# Mutations in a minibinder against a helicase and RNase D protein

## The starting design

The target was a protein containing helicase and RNase D from Candidatus Magnetomorum sp. HK-1, and the sequence used may represent a single domain.

Target sequence: MSIQYKFFWISPDNSHHMETELNQFLNSIQVISVDRKFVTNGSKSQFCIIIEYMSKQSPEKQSNTAKRIDYREVLSPEDFSLYATIRDWRKETAKKNGLQLYSILNNEQMANIAQNKITTKEGLQTVDGFGKTRMENYGDDIIKIVKKAIGSKKEQLRLTG

Starting binder sequence: SEREIRRVEREGRRARKVDADLDADTQEILKNMKPGSKADQRRLAELNRAAVETFDVLSALEAEYARLMQ

This is the structural model for those sequences.
């Protein structure tokens, strides 16, 4: 049994179109719950429709048992802060290069890097799925991010200590 | 207010669950991707668009949470 979520974003500019897509989606799945939240980001406001649902019978969902983790619930506040910084970098890098977010780093890789404070290429090689291509494209950037976070923490500790 | 904080925390958990699912679904497609498959490319694009939207939701919720805790 697999529970899934779908987000629909509704604004005055797209409400007619999104109503059709929302209703078509609702007809294609078994709805568990529907929630709606008003979200403001600067001058931009939208309604987010959050649909908790069960997919129609599909073979792919039952194969995934281990890697759907909410890392906010697993990582310490410090480790999650570094995780989120890497996540922000991932979004910027994906935008710059026209790439898939998760093809740069998946969530497990980001959590591993943040939790272990990986600052060397040798350390990055121990991260599952982080191979030669990712090392060449992103290794230096990731190491810089982690080193900066660690350096800032050491500087902060000296100033307060 | 405490009700708003609990709501933001609950919505954050839901959004992070969606992000986790999108990540897993994307990794499955990338692992099994057929070269030149338009269906796989379209599905990846849809998953990526949802992931960006989910991140924007998380960013907005985290900002709202910070304001509520101040």
């Amino acid at each position: 049994m697999s529970i899934q979520y779908k987000f629909f974003w509704i604004s005055p500019d797209n409400s007619h179109h999104m109503e059709t897509e929302l209703n078509q989606f609702l007809n294609s799945i078994q709805v568990i719950s529907v929630d709606r939240k008003f979200v403001t980001n600067g001058s931009k406001s939208q309604f987010c429709i959050i649909i908790e649902y069960m997919s129609k019978q599909s073979p792919e969902k039952q194969s995934n048992t281990a890697k759907r983790i909410d890392y906010r619930e697993v990582l310490s506040p410090e480790d999650f802060s570094l995780y989120a910084t890497i996540r922000d970098w991932r979004k910027e890098t994906a935008k710059k290069n026209g790439l898939q977010l998760y093809s740069i780093l998946n969530n497990e890789q980001m959590a591993n890097i943040a939790q272990n404070k990986i600052t060397t290429k040798e350390g990055l090689q121990t991260v599952d799925g982080f191979g030669k291509t990712r090392m060449e494209n992103y290794g230096d950037d990731i190491i810089k991010i982690v080193k900066k976070a660690i350096g800032s923490k050491k500087e902060q500790l000296r100033l307060t200590g | 207010s405490e009700r708003e904080i609990r709501r933001v925390e609950r919505e954050g958990r839901r959004a992070r669950k969606v992000d986790a699912d999108l990540d897993a679904d994307t990794q499955e497609i990338l692992k099994n991707m057929k070269p030149g498959s338009k269906a796989d490319q379209r599905r990846l694009a849809e998953l990526n668009r949802a992931a960006v939207e989910t991140f924007d939701v998380l960013s907005a919720l985290e900002a709202e949470y910070a304001r509520l805790m101040q």

All structures and binding outcomes described here came from computation, and none was measured.

The 70-residue binder engaged the target with two helices. On helix 1, Arg16 paired with target Asp70 and Glu73, and Asp21 and Asp25 with target Arg68. Binder Asp19, Asp23 and Gln27 hydrogen bonded to the target segment running from Tyr102 to Asn107. On helix 2, Asn48 and Val52 met target Gln100 and Leu101, while Phe55, Asp56 and Glu62 faced a target helix bearing Arg87 and Lys91.

Each step mutated the running best and was compared with it. Mutations always refer to the binder.

## The Gln100–Asn107 segment and the periphery

In step 1, Asn48Asp was predicted to be strongly beneficial, and the variant became the running best. Like the asparagine, the aspartate lay against target Gln100 and hydrogen bonded to the backbone of Leu101. The pose shifted, bringing binder Ala20 onto target Ile69 and binder Leu30 onto target Tyr102, and adding a hydrogen bond from binder Gln27 to target Asn106. Binder Asp19 and Leu22 lost contact with Tyr102. A carboxylate may accept a backbone hydrogen bond better than an amide does, and may suit this basic surface, although the unchanged local contacts did not explain so large a gain.

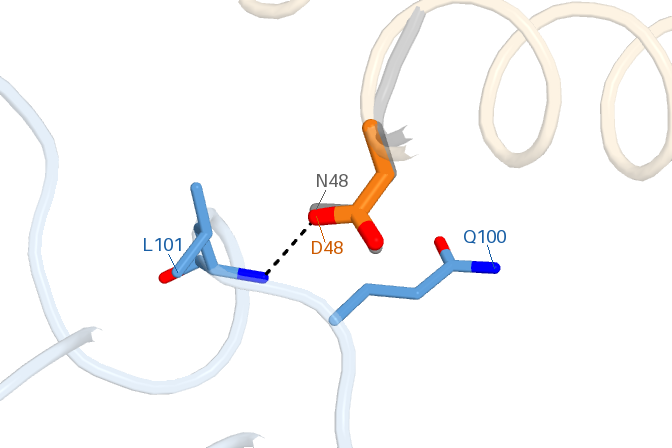
Asn48Asp beside target Gln100 and Leu101, with the old binder laid onto the new pose, the old side chain gray, the new one orange and target residues blue. The close-ups each come from a single predicted structure, whose polar contacts are dashed; the discussion ignores those that don't recur across predictions.

Step 2, Asp19Trp/Tyr65His, was expected to reduce affinity sharply and was discarded. Asp19 had hydrogen bonded to target Asn107, and Tyr65 had rested on target Leu159. The variant could not be placed on the target with confidence, so its contacts were unknown. A bulky indole may fit poorly where a small polar group had served, but the two mutations could not be separated.

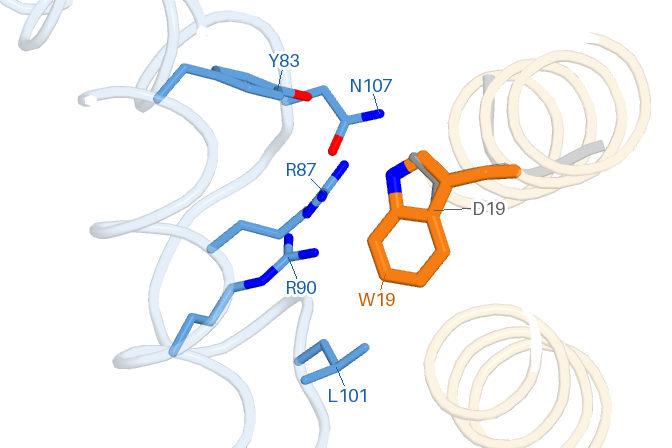
Asp19Trp laid onto the earlier design's pose, with target Tyr83, Arg87, Arg90, Leu101 and Asn107.

Gly12Ile, in step 3, was predicted to be neutral and was not kept. The pose shifted, but neither residue at this helix 1 position made steady contact with the target, which probably left the added hydrophobic surface with little to offer.

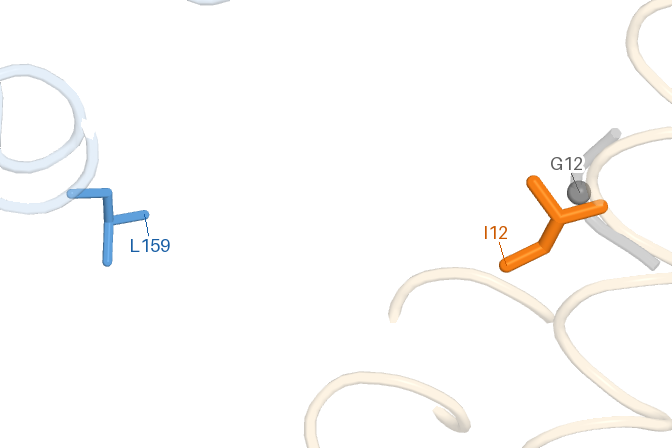
Gly12Ile, shown with target Leu159.

Step 4 introduced Leu44Val/Asp48Leu, giving a far poorer predicted binder that was dropped. Leu44 had packed against target Tyr102, while Asp48 had held Gln100 and the Leu101 backbone. The variant adopted a different pose, in which Leu48 lay on target Leu22 and Val34, and Val44 only grazed Val34. A leucine side chain cannot hydrogen bond, so the binder may have lost an anchor, though shortening residue 44 could also have contributed.

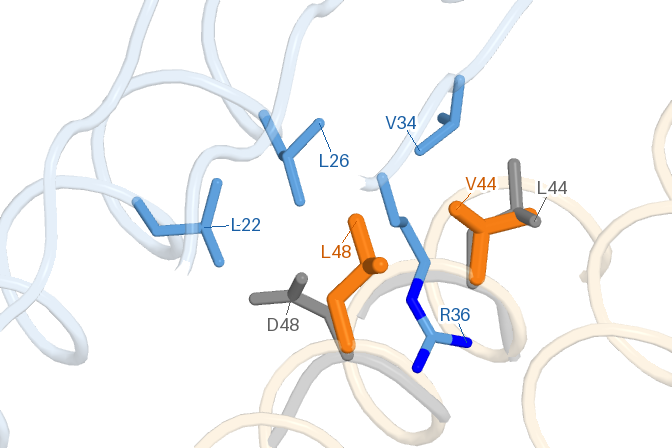
Leu44Val/Asp48Leu with target Leu22, Leu26, Val34 and Arg36, the old binder laid onto the new pose.

## The Arg68 loop and the Arg87–Lys91 helix

Ala24Gly/Phe55Asp, in step 5, was expected to enhance affinity, and the variant became the running best. Ala24 had packed against target Arg68, whereas the glycine only brushed Lys67 and Arg68. Phe55 had lain among target Arg87, Arg90, Lys91 and Leu101. The aspartate kept the contact with Arg87 and formed a salt bridge with Arg90, and in the shifted pose binder Ser59 gained a hydrogen bond to target Asp88. A carboxylate plausibly complemented this basic cluster better than an aromatic ring, but neither mutation was tested alone.

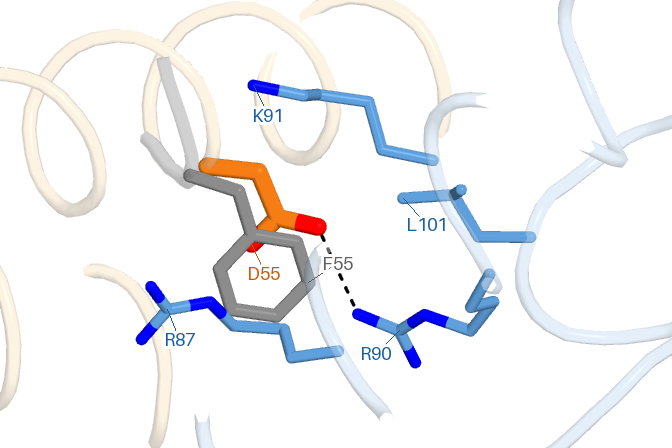
Phe55Asp among target Arg87, Arg90, Lys91 and Leu101, with the old binder laid onto the new pose.

In step 6, Asp21Ile/Leu58Asp was predicted to be deleterious and was rejected. Residue 21 made only marginal contact with target Arg68 before and after. Leu58 had packed against target Arg87, and the aspartate formed a salt bridge with it instead, as the pose shifted. The new ion pair may not have repaid the lost nonpolar contact, or removing a negative charge near Arg68 may have been costly.

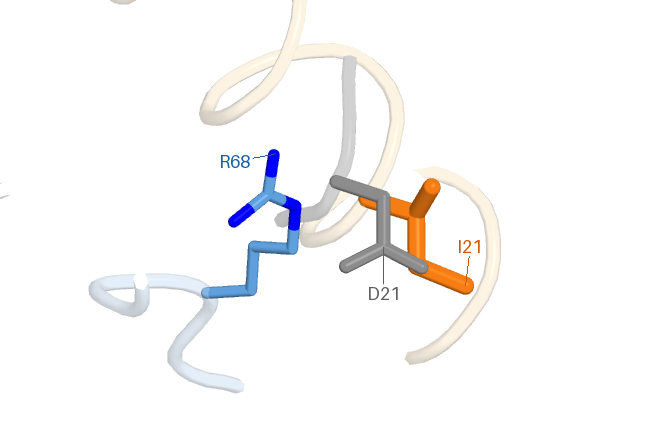
Asp21Ile beside target Arg68.

## The edges of the interface and the Tyr102 patch

The variant from step 7, Lys31Tyr, was neither a better nor a poorer predicted binder, and the running best stood. Neither side chain engaged the target steadily, consistent with a position outside the interface.

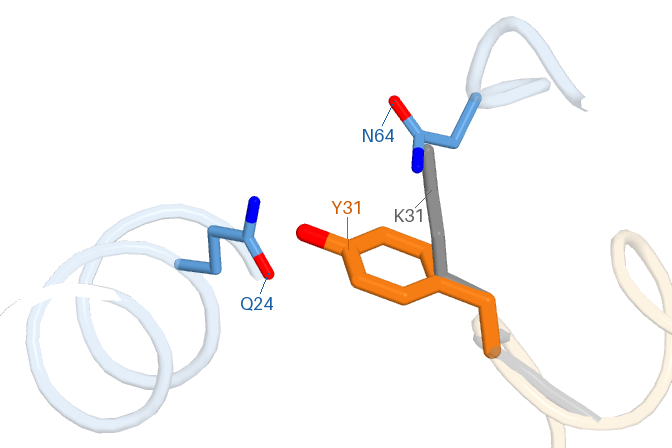
Lys31Tyr with target Gln24 and Asn64, the old binder laid onto the new pose.

Step 8, Ala45Ser/Asp56Glu, was predicted to be neutral and was not retained. The serine hydrogen bonded to target Gln100, which the alanine had scarcely reached. The glutamate lay against target Lys91 without the salt bridge that the aspartate had made. The changes may have offset each other, or both may have been minor.

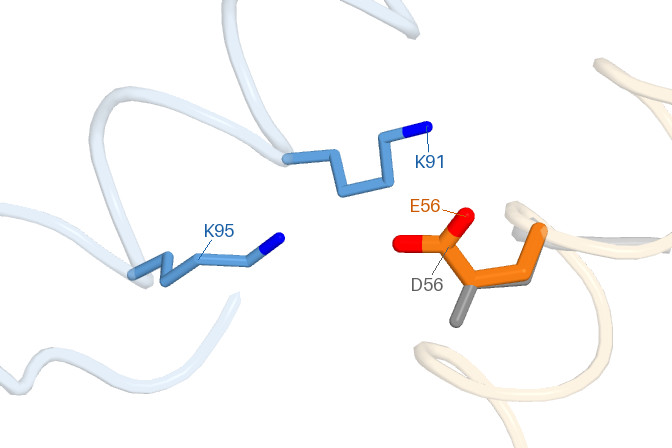
Asp56Glu near target Lys91 and Lys95.

Asp23Asn/Leu30Lys, in step 9, was expected to leave affinity about the same and was set aside. Asn23 preserved the aspartate's contacts with target Asn107 and added hydrogen bonds to Lys67, Tyr102 and Glu108. Lys30 exchanged the leucine's packing on target Tyr102 for a hydrogen bond to its backbone, but came close to the like charge of target Arg134. Binder Gly24 and Gln27 also gained hydrogen bonds, while Ala20 left target Ile69 and Leu44 left Tyr102. The richer polar network may merely have compensated for lost packing and added repulsion.

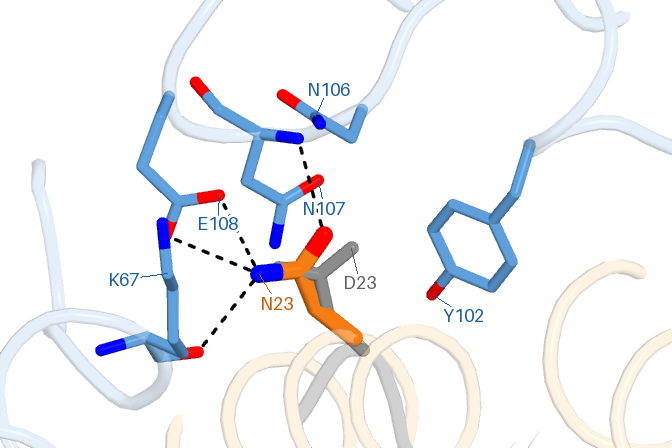
Asp23Asn with target Lys67, Tyr102, Asn106, Asn107 and Glu108, the old binder laid onto the new pose.

In step 10, Ala20Glu/Leu30Met produced a much poorer predicted binder and was discarded. Glu20 packed against target Arg68 and Ile69, as the alanine had, but gained no salt bridge. Met30 hardly reached target Tyr102, on which the leucine had rested. The pose shifted, and binder Leu44 also lost Tyr102, although Asp23 and Ala51 moved onto it. Crowding a charged side chain against the loop may have been unfavorable, but the contacts did not settle which mutation was responsible.

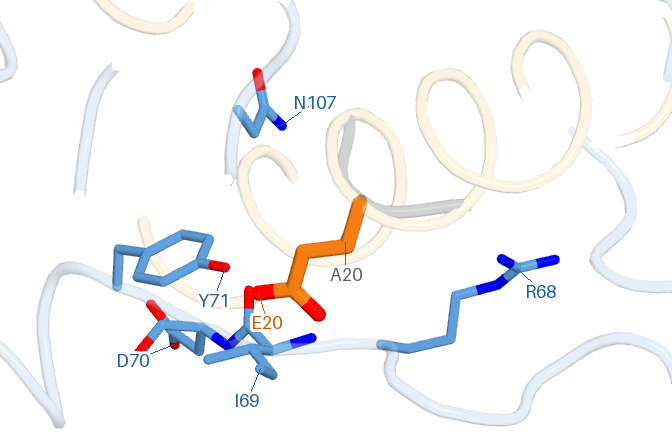
Ala20Glu with target Arg68, Ile69, Asp70, Tyr71 and Asn107, the old binder laid onto the new pose.

## Around Asp88 and Lys91, and the start of helix 1

Step 11, Ser59Tyr, had a neutral predicted effect and was not carried forward. The serine's hydrogen bonds to target Asp88 and Lys91 gave way to packing of the ring on Asp88, and binder Glu62 gained contact with target Phe80. The site appeared to accept either kind of interaction.

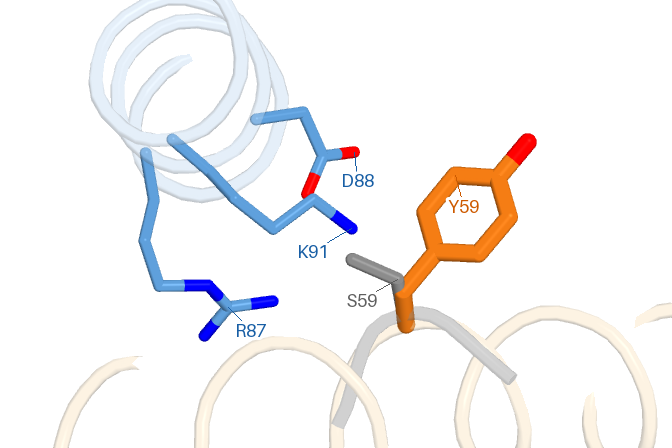
Ser59Tyr beside target Arg87, Asp88 and Lys91.

Asp56Glu alone, in step 12, was expected to make little difference to affinity and was not kept. The longer side chain lost the salt bridge to target Lys91 and only skimmed that residue. This suggested that the bridge contributed little, and that the serine in step 8 had not been masking a substantial loss.

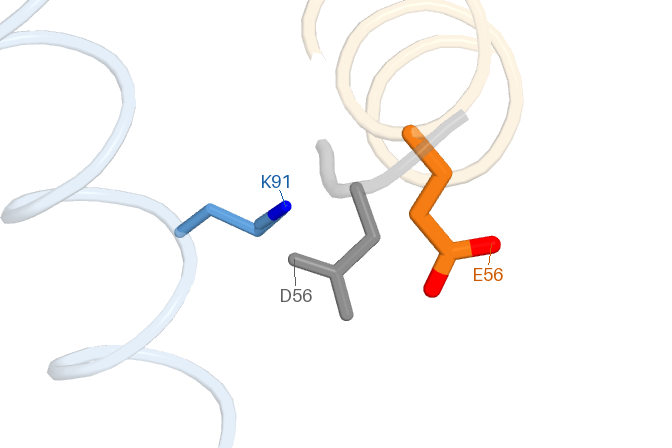
Asp56Glu beside target Lys91.

In step 13, Glu9Ala was predicted to be neutral, leaving the running best in place. Residue 9 had no stable contact with the target in either form, so removing its charge presumably disturbed little.

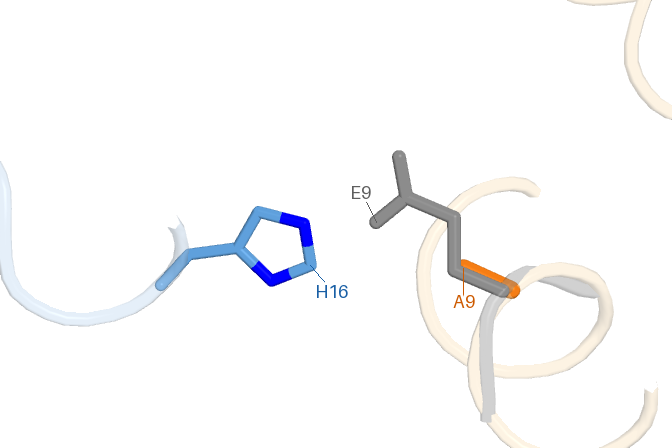
Glu9Ala with target His16, the old binder laid onto the new pose.

## The two helices along the target face

Step 14, Ala20Glu/Leu58Ala, was expected to reduce affinity greatly and was rejected. In a shifted pose, residue 20 left target Arg68 and Ile69, and the glutamate instead lay against Tyr71 and hydrogen bonded to Tyr83 and Asn107. Ala58 lost the leucine's contact with target Arg87. Binder Arg16 also lost its packing on target Asp70 and Arg72 and its salt bridge with Asp70. Binder Glu11 paired with target Lys37 but approached the like-charged Asp35. Together with steps 6 and 10, this cast suspicion on both adding glutamate at 20 and removing leucine at 58, without isolating either.

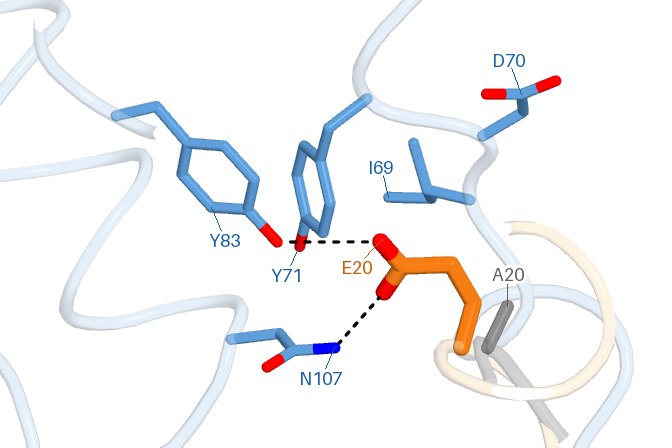
Ala20Glu with target Ile69, Asp70, Tyr71, Tyr83 and Asn107, the old binder laid onto the new pose.

Asp25Trp/Glu62Trp, in step 15, gave a comparable predicted binder and was not adopted. Asp25 had formed a salt bridge with target Arg68, whereas the tryptophan packed on Tyr5, Ile50 and Arg68. Trp62 gave up the glutamate's salt bridge with target Arg87, escaped its proximity to Asp88, and lay on Phe80, Ser81 and Ala84. The pose shifted, and binder Ala20 lost target Ile69. The new packing may have roughly balanced the lost ion pairs.

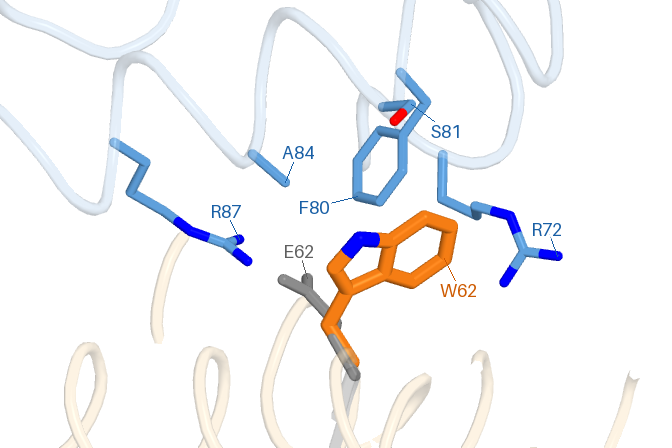
Glu62Trp with target Arg72, Phe80, Ser81, Ala84 and Arg87, the old binder laid onto the new pose.

In step 16, Thr26Ile/Gln27Glu was predicted to be neutral and was not retained. Ile26 rested on target Tyr102 as the threonine had, and Glu27 kept the glutamine's packing and hydrogen bond with target Asn106. Both replacements resembled the originals in shape, which probably explained the tolerance.

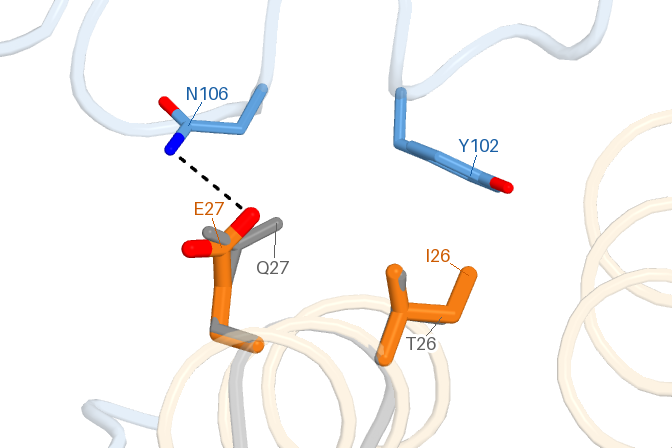
Thr26Ile/Gln27Glu beside target Tyr102 and Asn106, with the old binder laid onto the new pose.

## What the target wants from a binder

The best design overall, from step 5, carried Ala24Gly/Asn48Asp/Phe55Asp. It was a far better predicted binder than the starting design, and its interface was modelled with confidence.

Final binder sequence: SEREIRRVEREGRRARKVDADLDGDTQEILKNMKPGSKADQRRLAELDRAAVETDDVLSALEAEYARLMQ

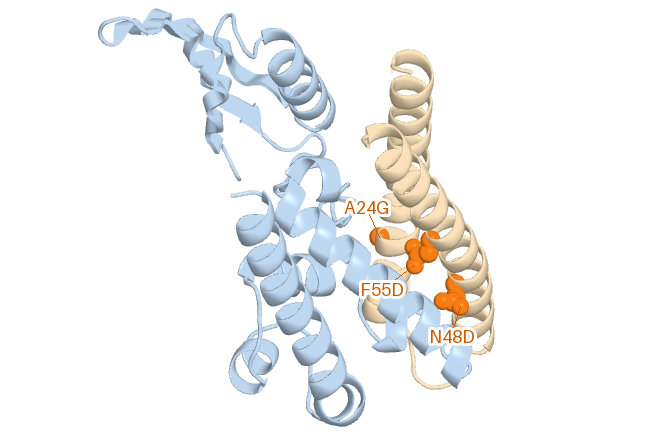
The whole final complex, with the target pale blue, the binder pale orange and side chains that differ from the start shown as orange spheres.

The predictions most clearly favored aspartate at binder position 48, against target Gln100 and the Leu101 backbone. They also favored aspartate at 55, facing target Arg87 and Arg90, although it was tested only alongside glycine at 24. The best design retained a small alanine at 20 against target Arg68 and Ile69, a polar aspartate at 19 for target Asn107, and leucines at 44 and 58 against target Tyr102 and Arg87. Evidence for these came from paired mutations only.

Binder positions 9, 12 and 31 lay outside the interface and tolerated the changes tried, as did the contact positions 56 and 59 and the pairs 23/30, 25/62 and 26/27. Extra hydrogen bonds or salt bridges did not reliably improve predicted affinity. The predictions argued against designs that put tryptophan at 19, glutamate at 20 or leucine at 48, or that removed the leucine at 58. They favored short acidic side chains at the backbone and arginine sites of the target, with the surrounding nonpolar packing left intact.